# Mutational analysis of a nanobody designed against FliT

The target is FliT, the flagella biosynthesis chaperone for FliD, from an unclassified Shewanella.

Target sequence: MTSQQSALAQVNQDVAATLAALANTPSEDVNSDDLVSKLQELSLQRQNILDVLLADETLTDVSFWQEQWQLTQTFSQGAIEARDHRQSLLHAGRQTTRHINMYQSIDDNR

Starting nanobody, numbered sequentially rather than by an antibody scheme: QVQLQESGGGSVQPGGSLTLSCAASGYTFNTVQSGWFRQAPGKENEGVAAIRIRSGPATYADSVKGRFTISRDNAKDTVYLRMNSLKPEDTAIYYCASLGRDDDSGKLFAYWGQGTQVTVSS

This is the structural model for those sequences.
């Protein structure tokens, strides 16, 4: 049916745009956190729509499923890349926090 | 990690038959849909057939309806594509694909095999 497929097409566009924005966002930009939150919300919406369409036994168009399989892989890879970039930034922040926490830990023992 | 391995490709004359198989290995995963795709030289990837694990009819591209049959053996975690009445335009690399749900996160992931060559030559 077209309403769930139309919602899926819109969510696919929004996921793609959000991933592209994340790829172009500088590491210290506060908007990066907002974009990650938006990506997570859109990914959940997409998964919920796909679950409905997977249960719809009347949806037998193989080209439709081919498109969704390709997009699912593309979006998963983009999300992994965005996660790895943020983990690099968080590791640098954790190293700084770890050094501060080491001083705090020493103070706590005193 | 899930790995998909195709087999059964090869060369055949027009009108011949081949059966492709695709076995999944690695982690146990919750496959929800399996399928076959193909890419002929100089052409875009084309969906050939898909089958849901639990229910629903198999789906086919118009170009293969009546000639190809997709099936699945859930006990072997293997999907098949039986190809009859093969034509030169069926020449392509055939890829097995699976859409599955990760047990821990519940998220959907797509997996592809490395592909197997089917050549139909006169």
């Amino acid at each position: 049916m077209t309403s769930q497929q139309s919602a899926l097409a819109q969510v696919n566009q929004d996921v793609a745009a959000t991933l592209a924005a994340l790829a172009n966002t500088p590491s210290e930009d506060v908007n990066s956190d907002d974009l990650v939150s938006k990506l997570q919300e859109l990914s959940l919406q997409r998964q919920n729509i796909l679950d409905v369409l997977l249960a719809d036994e009347t949806l037998t168009d193989v080209s439709f499923w081919q498109e969704q399989w390709q997009l699912t892989q593309t979006f998963s890879q983009g999300a992994i890349e965005a996660r790895d970039h943020r983990q690099s930034l968080l590791h640098a922040g954790r190293q700084t926090t770890r050094h501060i926490n080491m001083y705090q830990s020493i103070d706590d023992n005193r | 990690q899930v790995q998909l391995q195709e087999s059964g490709g090869g060369s055949v004359q027009p009108g011949g038959s081949l059966t492709l198989s695709c076995a999944a290995s690695g982690y146990t995963f919750n496959t929800v849909q399996s399928g076959w795709f193909r890419q002929a030289p100089g052409k875009e990837n084309e969906g050939v057939a898909a089958i849901r694990i639990r229910s629903g009819p198999a789906t086919y591209a118009d170009s293969v309806k009546g000639r190809f049959t997709i099936s699945r053996d859930n006990a072997k975690d293997t999907v098949y594509l039986r190809m009859n009445s093969l034509k030169p335009e069926d020449t392509a690399i055939y890829y097995c694909a699976s859409l599955g749900r990760d047990d821990d996160s519940g998220k959907l992931f797509a997996y592809w095999g490395q592909g197997t060559q089917v050549t139909v030559s006169s």

All structures and binding effects described here are computed predictions, not measurements.

## 1. p.Gly35Ser and p.Thr59Pro

With p.Gly35Ser and p.Thr59Pro, the nanobody is predicted to bind more weakly than the starting design, which remains the baseline. Gly35 in CDR1 originally grazes target Trp69, while Thr59 in CDR2 rests against target Thr60. The variant cannot be placed reliably, so its contacts are unknown. Serine may crowd the tryptophan, or proline may distort the CDR2 backbone.

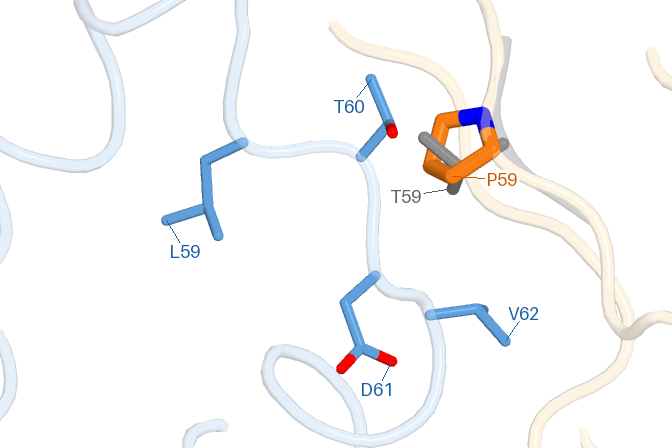
Mutation p.Thr59Pro overlaid on the baseline pose, with the old side chain gray, the new one orange and target Leu59, Thr60, Asp61 and Val62 blue. Throughout, dashed lines are the polar contacts of just the one model drawn; the text goes by what most predictions agree on, which may be fewer bonds.

## 2. p.Gly35Pro and p.Leu108Ala

Combining p.Gly35Pro with p.Leu108Ala is predicted to be strongly deleterious. In the baseline, CDR3 Leu108 lies against target Gln47 and Leu50, and its backbone hydrogen-bonds to that glutamine. No dependable complex emerges for the variant. Alanine would remove much of this packing, and proline could disrupt the binder strand beside target Trp69.

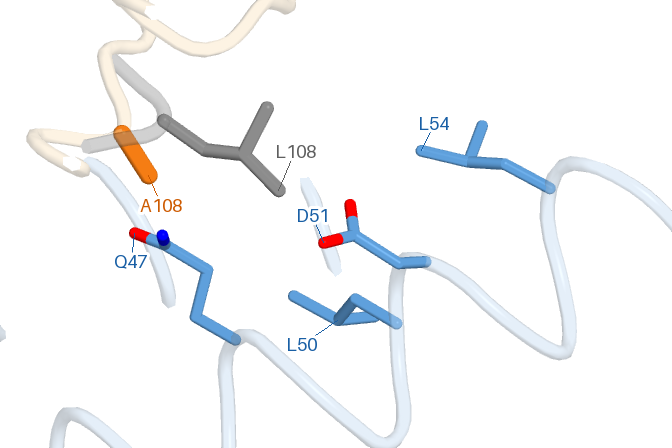
Mutation p.Leu108Ala overlaid on the baseline pose, near target Gln47, Leu50, Asp51 and Leu54.

## 3. p.Arg101Ser and p.Leu108Phe

The CDR3 mutations p.Arg101Ser and p.Leu108Phe give much weaker predicted binding. Binder Arg101 forms a salt bridge with target Asp51 that serine cannot reproduce. Phenylalanine keeps position 108 hydrophobic, but its ring may fit poorly beside target Gln47 and Leu50. The variant's placement is uncertain, and either change could be responsible.

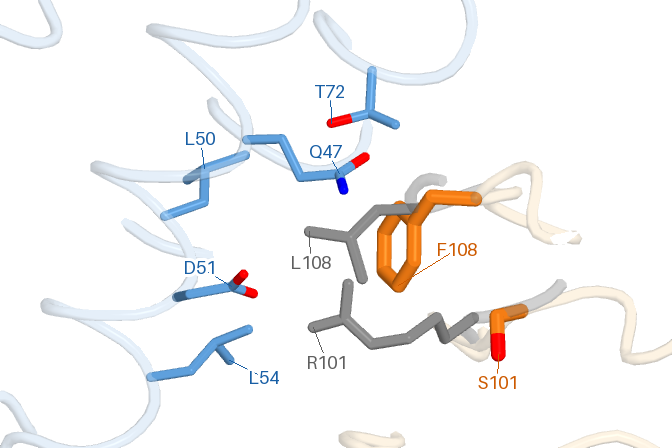
Mutations p.Arg101Ser and p.Leu108Phe superimposed on the baseline pose, with target Gln47, Leu50 and Asp51.

## 4. p.Pro57Glu and p.Ser98Thr

The pair p.Pro57Glu and p.Ser98Thr is predicted to be deleterious. Both original residues are marginal contacts: CDR2 Pro57 skims target Glu57 and Thr60, and CDR3 Ser98 just reaches target Trp69. A new carboxylate might repel target Glu57, although without a reliable model of the complex this remains conjecture.

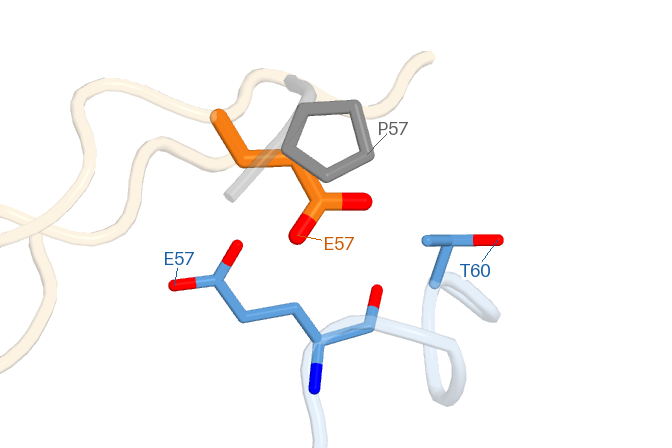
Binder mutation p.Pro57Glu beside target Glu57 and Thr60.

## 5. p.Gly56Lys and p.Pro57Val

Together, p.Gly56Lys and p.Pro57Val in CDR2 are predicted to be neutral, and neither is retained. Valine packs against target Glu57, which proline only brushes. Binder Gly56 also lies near that glutamate, yet the lysine replacing it finds no lasting partner. Placing opposite charges near one another does not ensure a salt bridge.

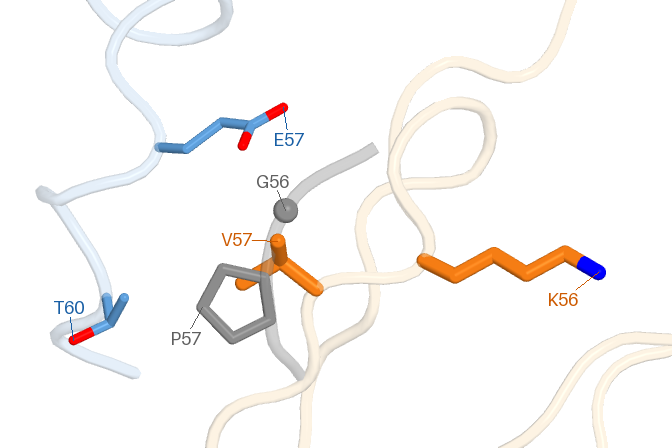
Mutations p.Gly56Lys and p.Pro57Val with target Glu57 and Thr60.

## 6. p.Gln33Ala and p.Arg101Ala

A variant carrying p.Gln33Ala and p.Arg101Ala is predicted to bind more weakly. CDR1 Gln33 sits against target Leu54, Trp65 and Trp69 and hydrogen-bonds to the last, while binder Arg101 pairs with target Asp51. The variant has no well-defined binding mode. Losing both long side chains plausibly explains the result, but their contributions cannot be separated.

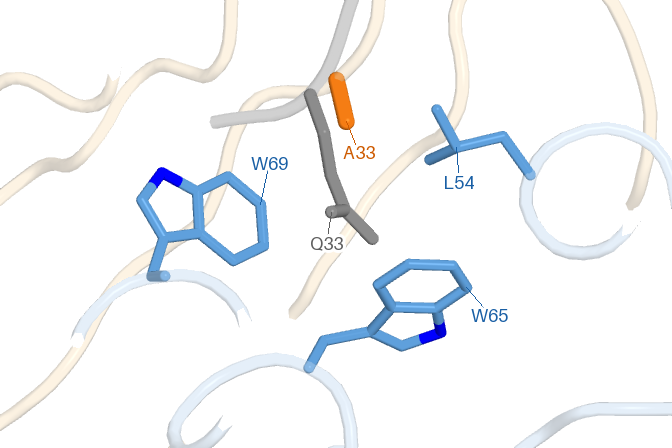
Mutation p.Gln33Ala facing target Leu54, Trp65 and Trp69.

## 7. p.Ser55Val and p.Ser98Arg

Predicted binding is essentially unchanged by p.Ser55Val and p.Ser98Arg, so the baseline stands. In CDR2, the Ser55 hydrogen bond to target Glu57 gives way to valine packing against target Ala55 and Glu57, possibly an even trade. Binder Arg98 touches target Trp69 as lightly as serine does, suggesting that this side chain points away from the interface.

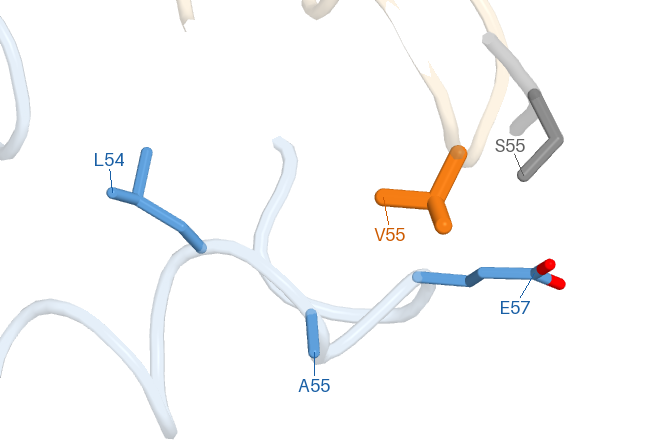
Mutation p.Ser55Val alongside target Leu54, Ala55 and Glu57.

## 8. p.Ser55Lys and p.Ala97Asp

Introducing p.Ser55Lys and p.Ala97Asp is predicted to be severely deleterious. Ala97, at the base of CDR3, lies against target Trp69, and binder Ser55 hydrogen-bonds to target Glu57. The new contacts cannot be assigned with confidence. Burying aspartate against an indole ring would probably carry a large desolvation cost, though the lysine may also contribute.

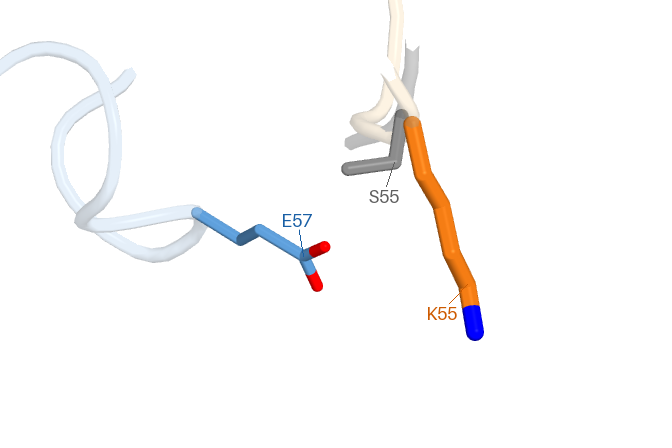
Mutation p.Ser55Lys near target Glu57.

## 9. p.Ser55Thr and p.Ala110Thr

With p.Ser55Thr and p.Ala110Thr, the nanobody is predicted to bind far more weakly. CDR3 Ala110 fits against target Trp69 and Thr72, where a branched side chain may lack room. Threonine at binder position 55 preserves the hydroxyl that serine offers target Glu57. Crowding at position 110 therefore seems likelier, but no trustworthy pose is available to confirm it.

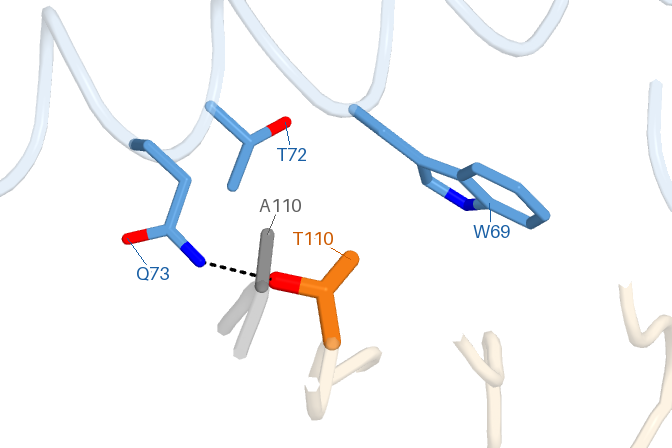
Mutation p.Ala110Thr with target Trp69, Thr72 and Gln73.

## 10. p.Lys107Val and p.Phe109Leu

The CDR3 pair p.Lys107Val and p.Phe109Leu is predicted to be beneficial and enters the baseline. Valine, like lysine, only grazes target Gln47. Phenylalanine's packing against target Ser76 becomes a light leucine contact with target Thr72 and Ser76.

Elsewhere, binder Pro57, Arg101 and Leu108 gain packing against target Glu57, Gln47 and Thr72, respectively. Binder Ser55 loses its hydrogen bond to target Glu57, and binder Leu99 leaves target Leu54. The mutated residues' own contacts do not explain the gain, which may reflect a resettling of the loop.

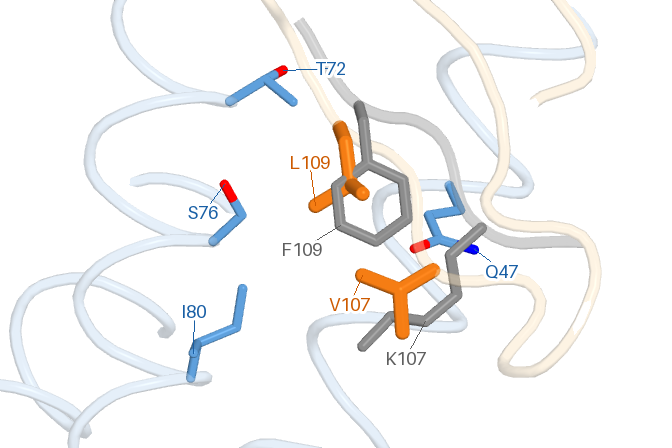
Mutations p.Lys107Val and p.Phe109Leu with target Gln47, Thr72, Ser76 and Ile80.

## 11. p.Gly106Asn and p.Leu109Ile

Adding p.Gly106Asn and p.Leu109Ile weakens predicted binding relative to the new baseline. CDR3 position 106 keeps its backbone hydrogen bond to target Gln47, while isoleucine brushes target Thr72 but no longer Ser76. Binder Pro57 and Arg101 lose the packing acquired in step 10, and binder Leu99 exchanges target Thr72 for Leu54. This partial reversal suggests that loop shape matters even where direct contacts change little.

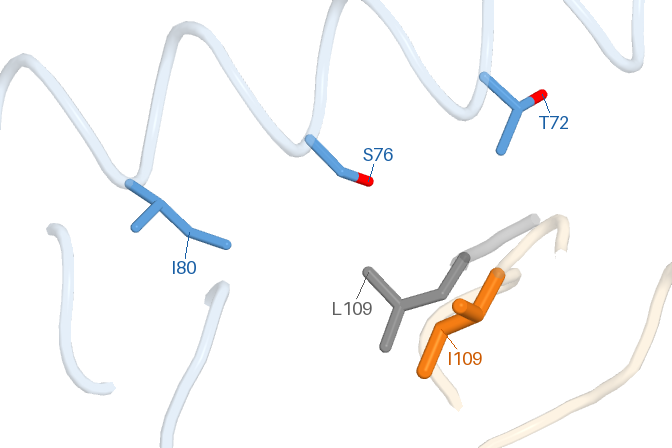
Mutation p.Leu109Ile near target Thr72, Ser76 and Ile80.

## 12. p.Arg52Ile and p.Leu99Met

The combination of p.Arg52Ile and p.Leu99Met is predicted to be strongly deleterious. CDR2 Arg52 hydrogen-bonds to the backbone of target Leu54, Asp56 and Leu59 and also packs against Leu54. Isoleucine retains only a faint contact with that residue. In CDR3, methionine extends the reach of position 99 from target Trp69 and Thr72 to include Leu54 and Trp65. The lost hydrogen bonds probably outweigh this broader packing.

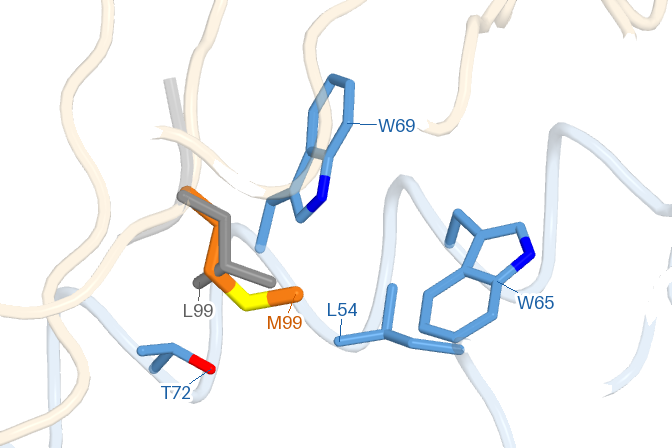
Mutation p.Leu99Met among target Leu54, Trp65, Trp69 and Thr72.

## 13. p.Val32Leu and p.Pro57Gln

After p.Val32Leu and p.Pro57Gln, the design is predicted to bind more tightly and becomes the baseline. CDR1 Leu32 rests against target Leu54, as valine does. Binder Gln57 maintains packing against target Glu57 and adds a hydrogen bond to its backbone, which proline cannot donate.

Binder Arg52 gains a hydrogen bond to the backbone of target Leu53, binder Ala50 meets target Trp69, and binder Gln1 forms a main-chain hydrogen bond with target Arg110. Framework Asn45 loses a hydrogen bond to target Gln66. Firmer CDR2 anchoring is a plausible explanation, although neither mutation is tested alone.

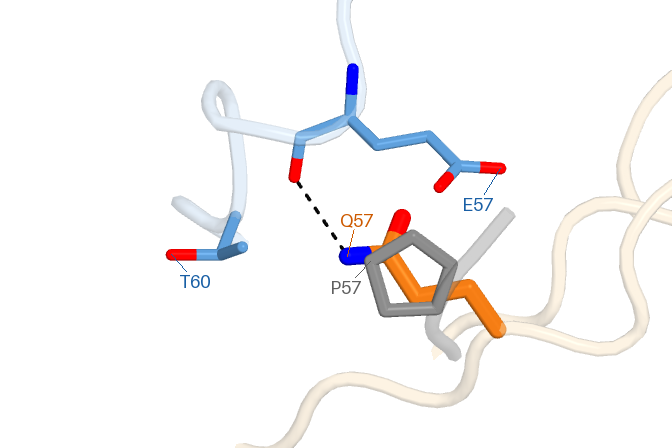
Binder mutation p.Pro57Gln beside target Glu57 and Thr60.

## 14. p.Tyr27Phe and p.Ser105His

Mutations p.Tyr27Phe and p.Ser105His are jointly predicted to be deleterious. CDR1 Tyr27 lies against target Arg110, and CDR3 Ser105 skims target Met102, Ser105 and Ile106. Neither replacement holds a consistent contact. Binder Gln1 loses its hydrogen bond to target Arg110, while binder Asp102 loses both a salt bridge to that arginine and packing against target Ile106. Release of the target's C-terminal segment may account for the decline.

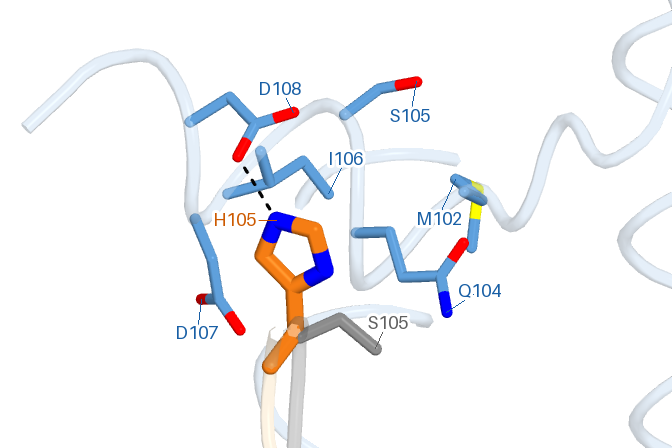
Binder mutation p.Ser105His with target Met102 and Gln104 through Asp108.

## 15. p.Arg52Ser and p.Leu99Pro

Much weaker binding is predicted for p.Arg52Ser with p.Leu99Pro. Serine is probably too short to replace arginine's hydrogen bonds to the backbone of target Leu53, Leu54, Asp56 and Leu59. Proline may bend CDR3 while sacrificing leucine's packing against target Leu54, Trp69 and Thr72. Both readings rest on the baseline contacts, since the variant adopts no convincing pose.

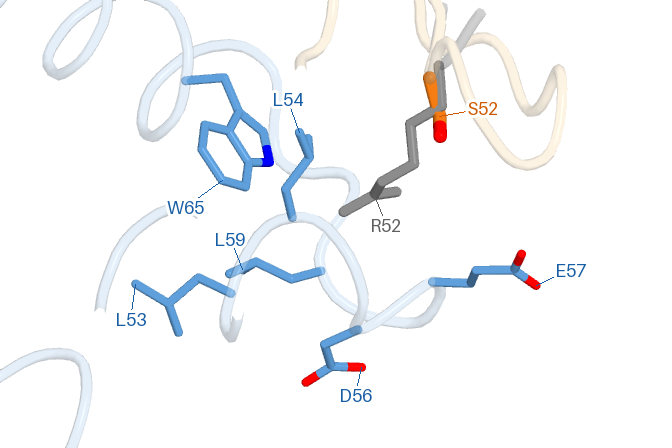
Mutation p.Arg52Ser with target Leu53, Leu54, Asp56, Glu57 and Leu59.

## 16. p.Ser55Thr and p.Leu99Met

Pairing p.Ser55Thr with p.Leu99Met is predicted to be beneficial, and both are carried forward. Binder Ser55, which again hydrogen-bonds to target Glu57 in the baseline, becomes a threonine that scarcely reaches it. Binder Met99 keeps leucine's contacts with target Leu54, Trp69 and Thr72 and adds Trp65. Its long, flexible side chain probably suits this aromatic surface.

Binder Arg52 shifts its packing from target Glu57 to Leu54, binder Gln1 loses its bond to target Arg110, and binder Asp102 leaves target Ile106. The result suggests that p.Ala110Thr and p.Arg52Ile are the main liabilities in steps 9 and 12.

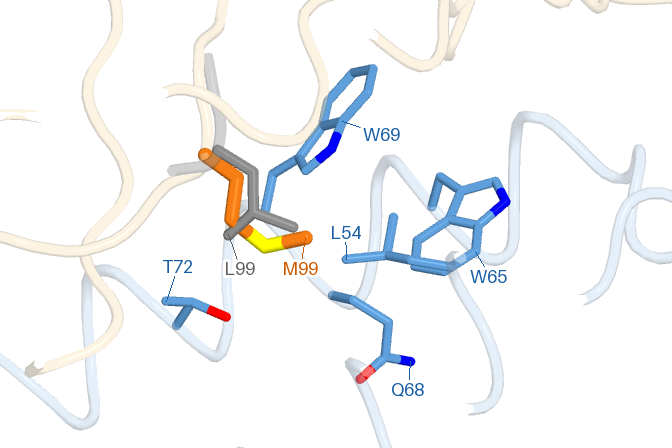
Mutation p.Leu99Met among target Leu54, Trp65, Gln68, Trp69 and Thr72.

## 17. p.Ser34Thr and p.Thr55Arg

The variant with p.Ser34Thr and p.Thr55Arg is predicted to bind far more weakly. CDR1 position 34 grazes target Trp69 before and after. Binder Arg55 gains a salt bridge with target Glu57, and the backbones of framework Asn45 and Gly47 gain hydrogen bonds to target Gln66. However, binder Ala110 loses its packing against target Trp69, as does binder Trp112 against target Gln70. The new polar contacts may come at the expense of central packing.

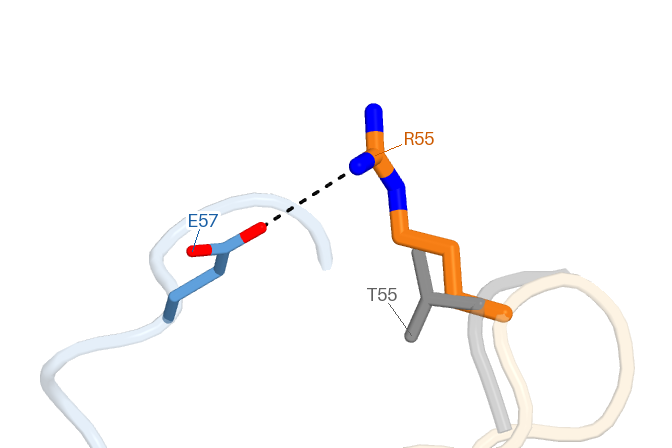
Mutation p.Thr55Arg near target Glu57, with the baseline binder overlaid on the new pose.

## What the predictions favor

The best design comes from step 16 and is predicted to bind far more tightly than the starting nanobody. It carries p.Val32Leu, p.Ser55Thr, p.Pro57Gln, p.Leu99Met, p.Lys107Val and p.Phe109Leu.

Final sequence: QVQLQESGGGSVQPGGSLTLSCAASGYTFNTLQSGWFRQAPGKENEGVAAIRIRTGQATYADSVKGRFTISRDNAKDTVYLRMNSLKPEDTAIYYCASMGRDDDSGVLLAYWGQGTQVTVSS

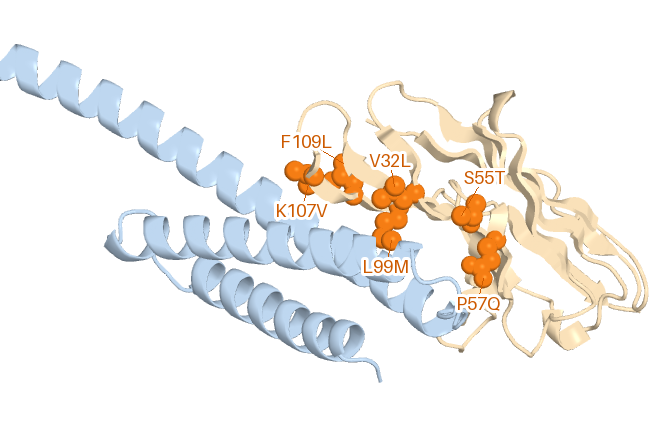
The final complex, with the target pale blue, the binder pale orange and side chains that differ from the start as orange spheres.

The predictions favor close, uncharged packing around target Leu54, Trp65 and Trp69. The binder supplies this with hydrogen-bonding Gln33, aliphatic Leu32, flexible Met99 and small alanines at 50, 97 and 110, flanked by aromatic Phe37 and Trp112. At one edge, the target backbone from Leu53 to Leu59 suits hydrogen-bond donors, here binder Arg52 and Gln57. At another, binder Arg101 complements target Asp51, while the backbones of binder Gly106 and Leu108 engage target Gln47. Valine at 107 and leucine at 109 are favored together, perhaps for shaping that loop.

Because the mutations come in pairs, individual liabilities remain inferences. The predictions disfavor shortening binder Gln33, Arg52 or Arg101, resizing Leu108, placing charge or bulk at Ala97 or Ala110, and introducing proline at 35, 59 or 99. Position 55 accepts small neutral residues, whereas both variants with a positive charge there fare much worse, even when a salt bridge forms.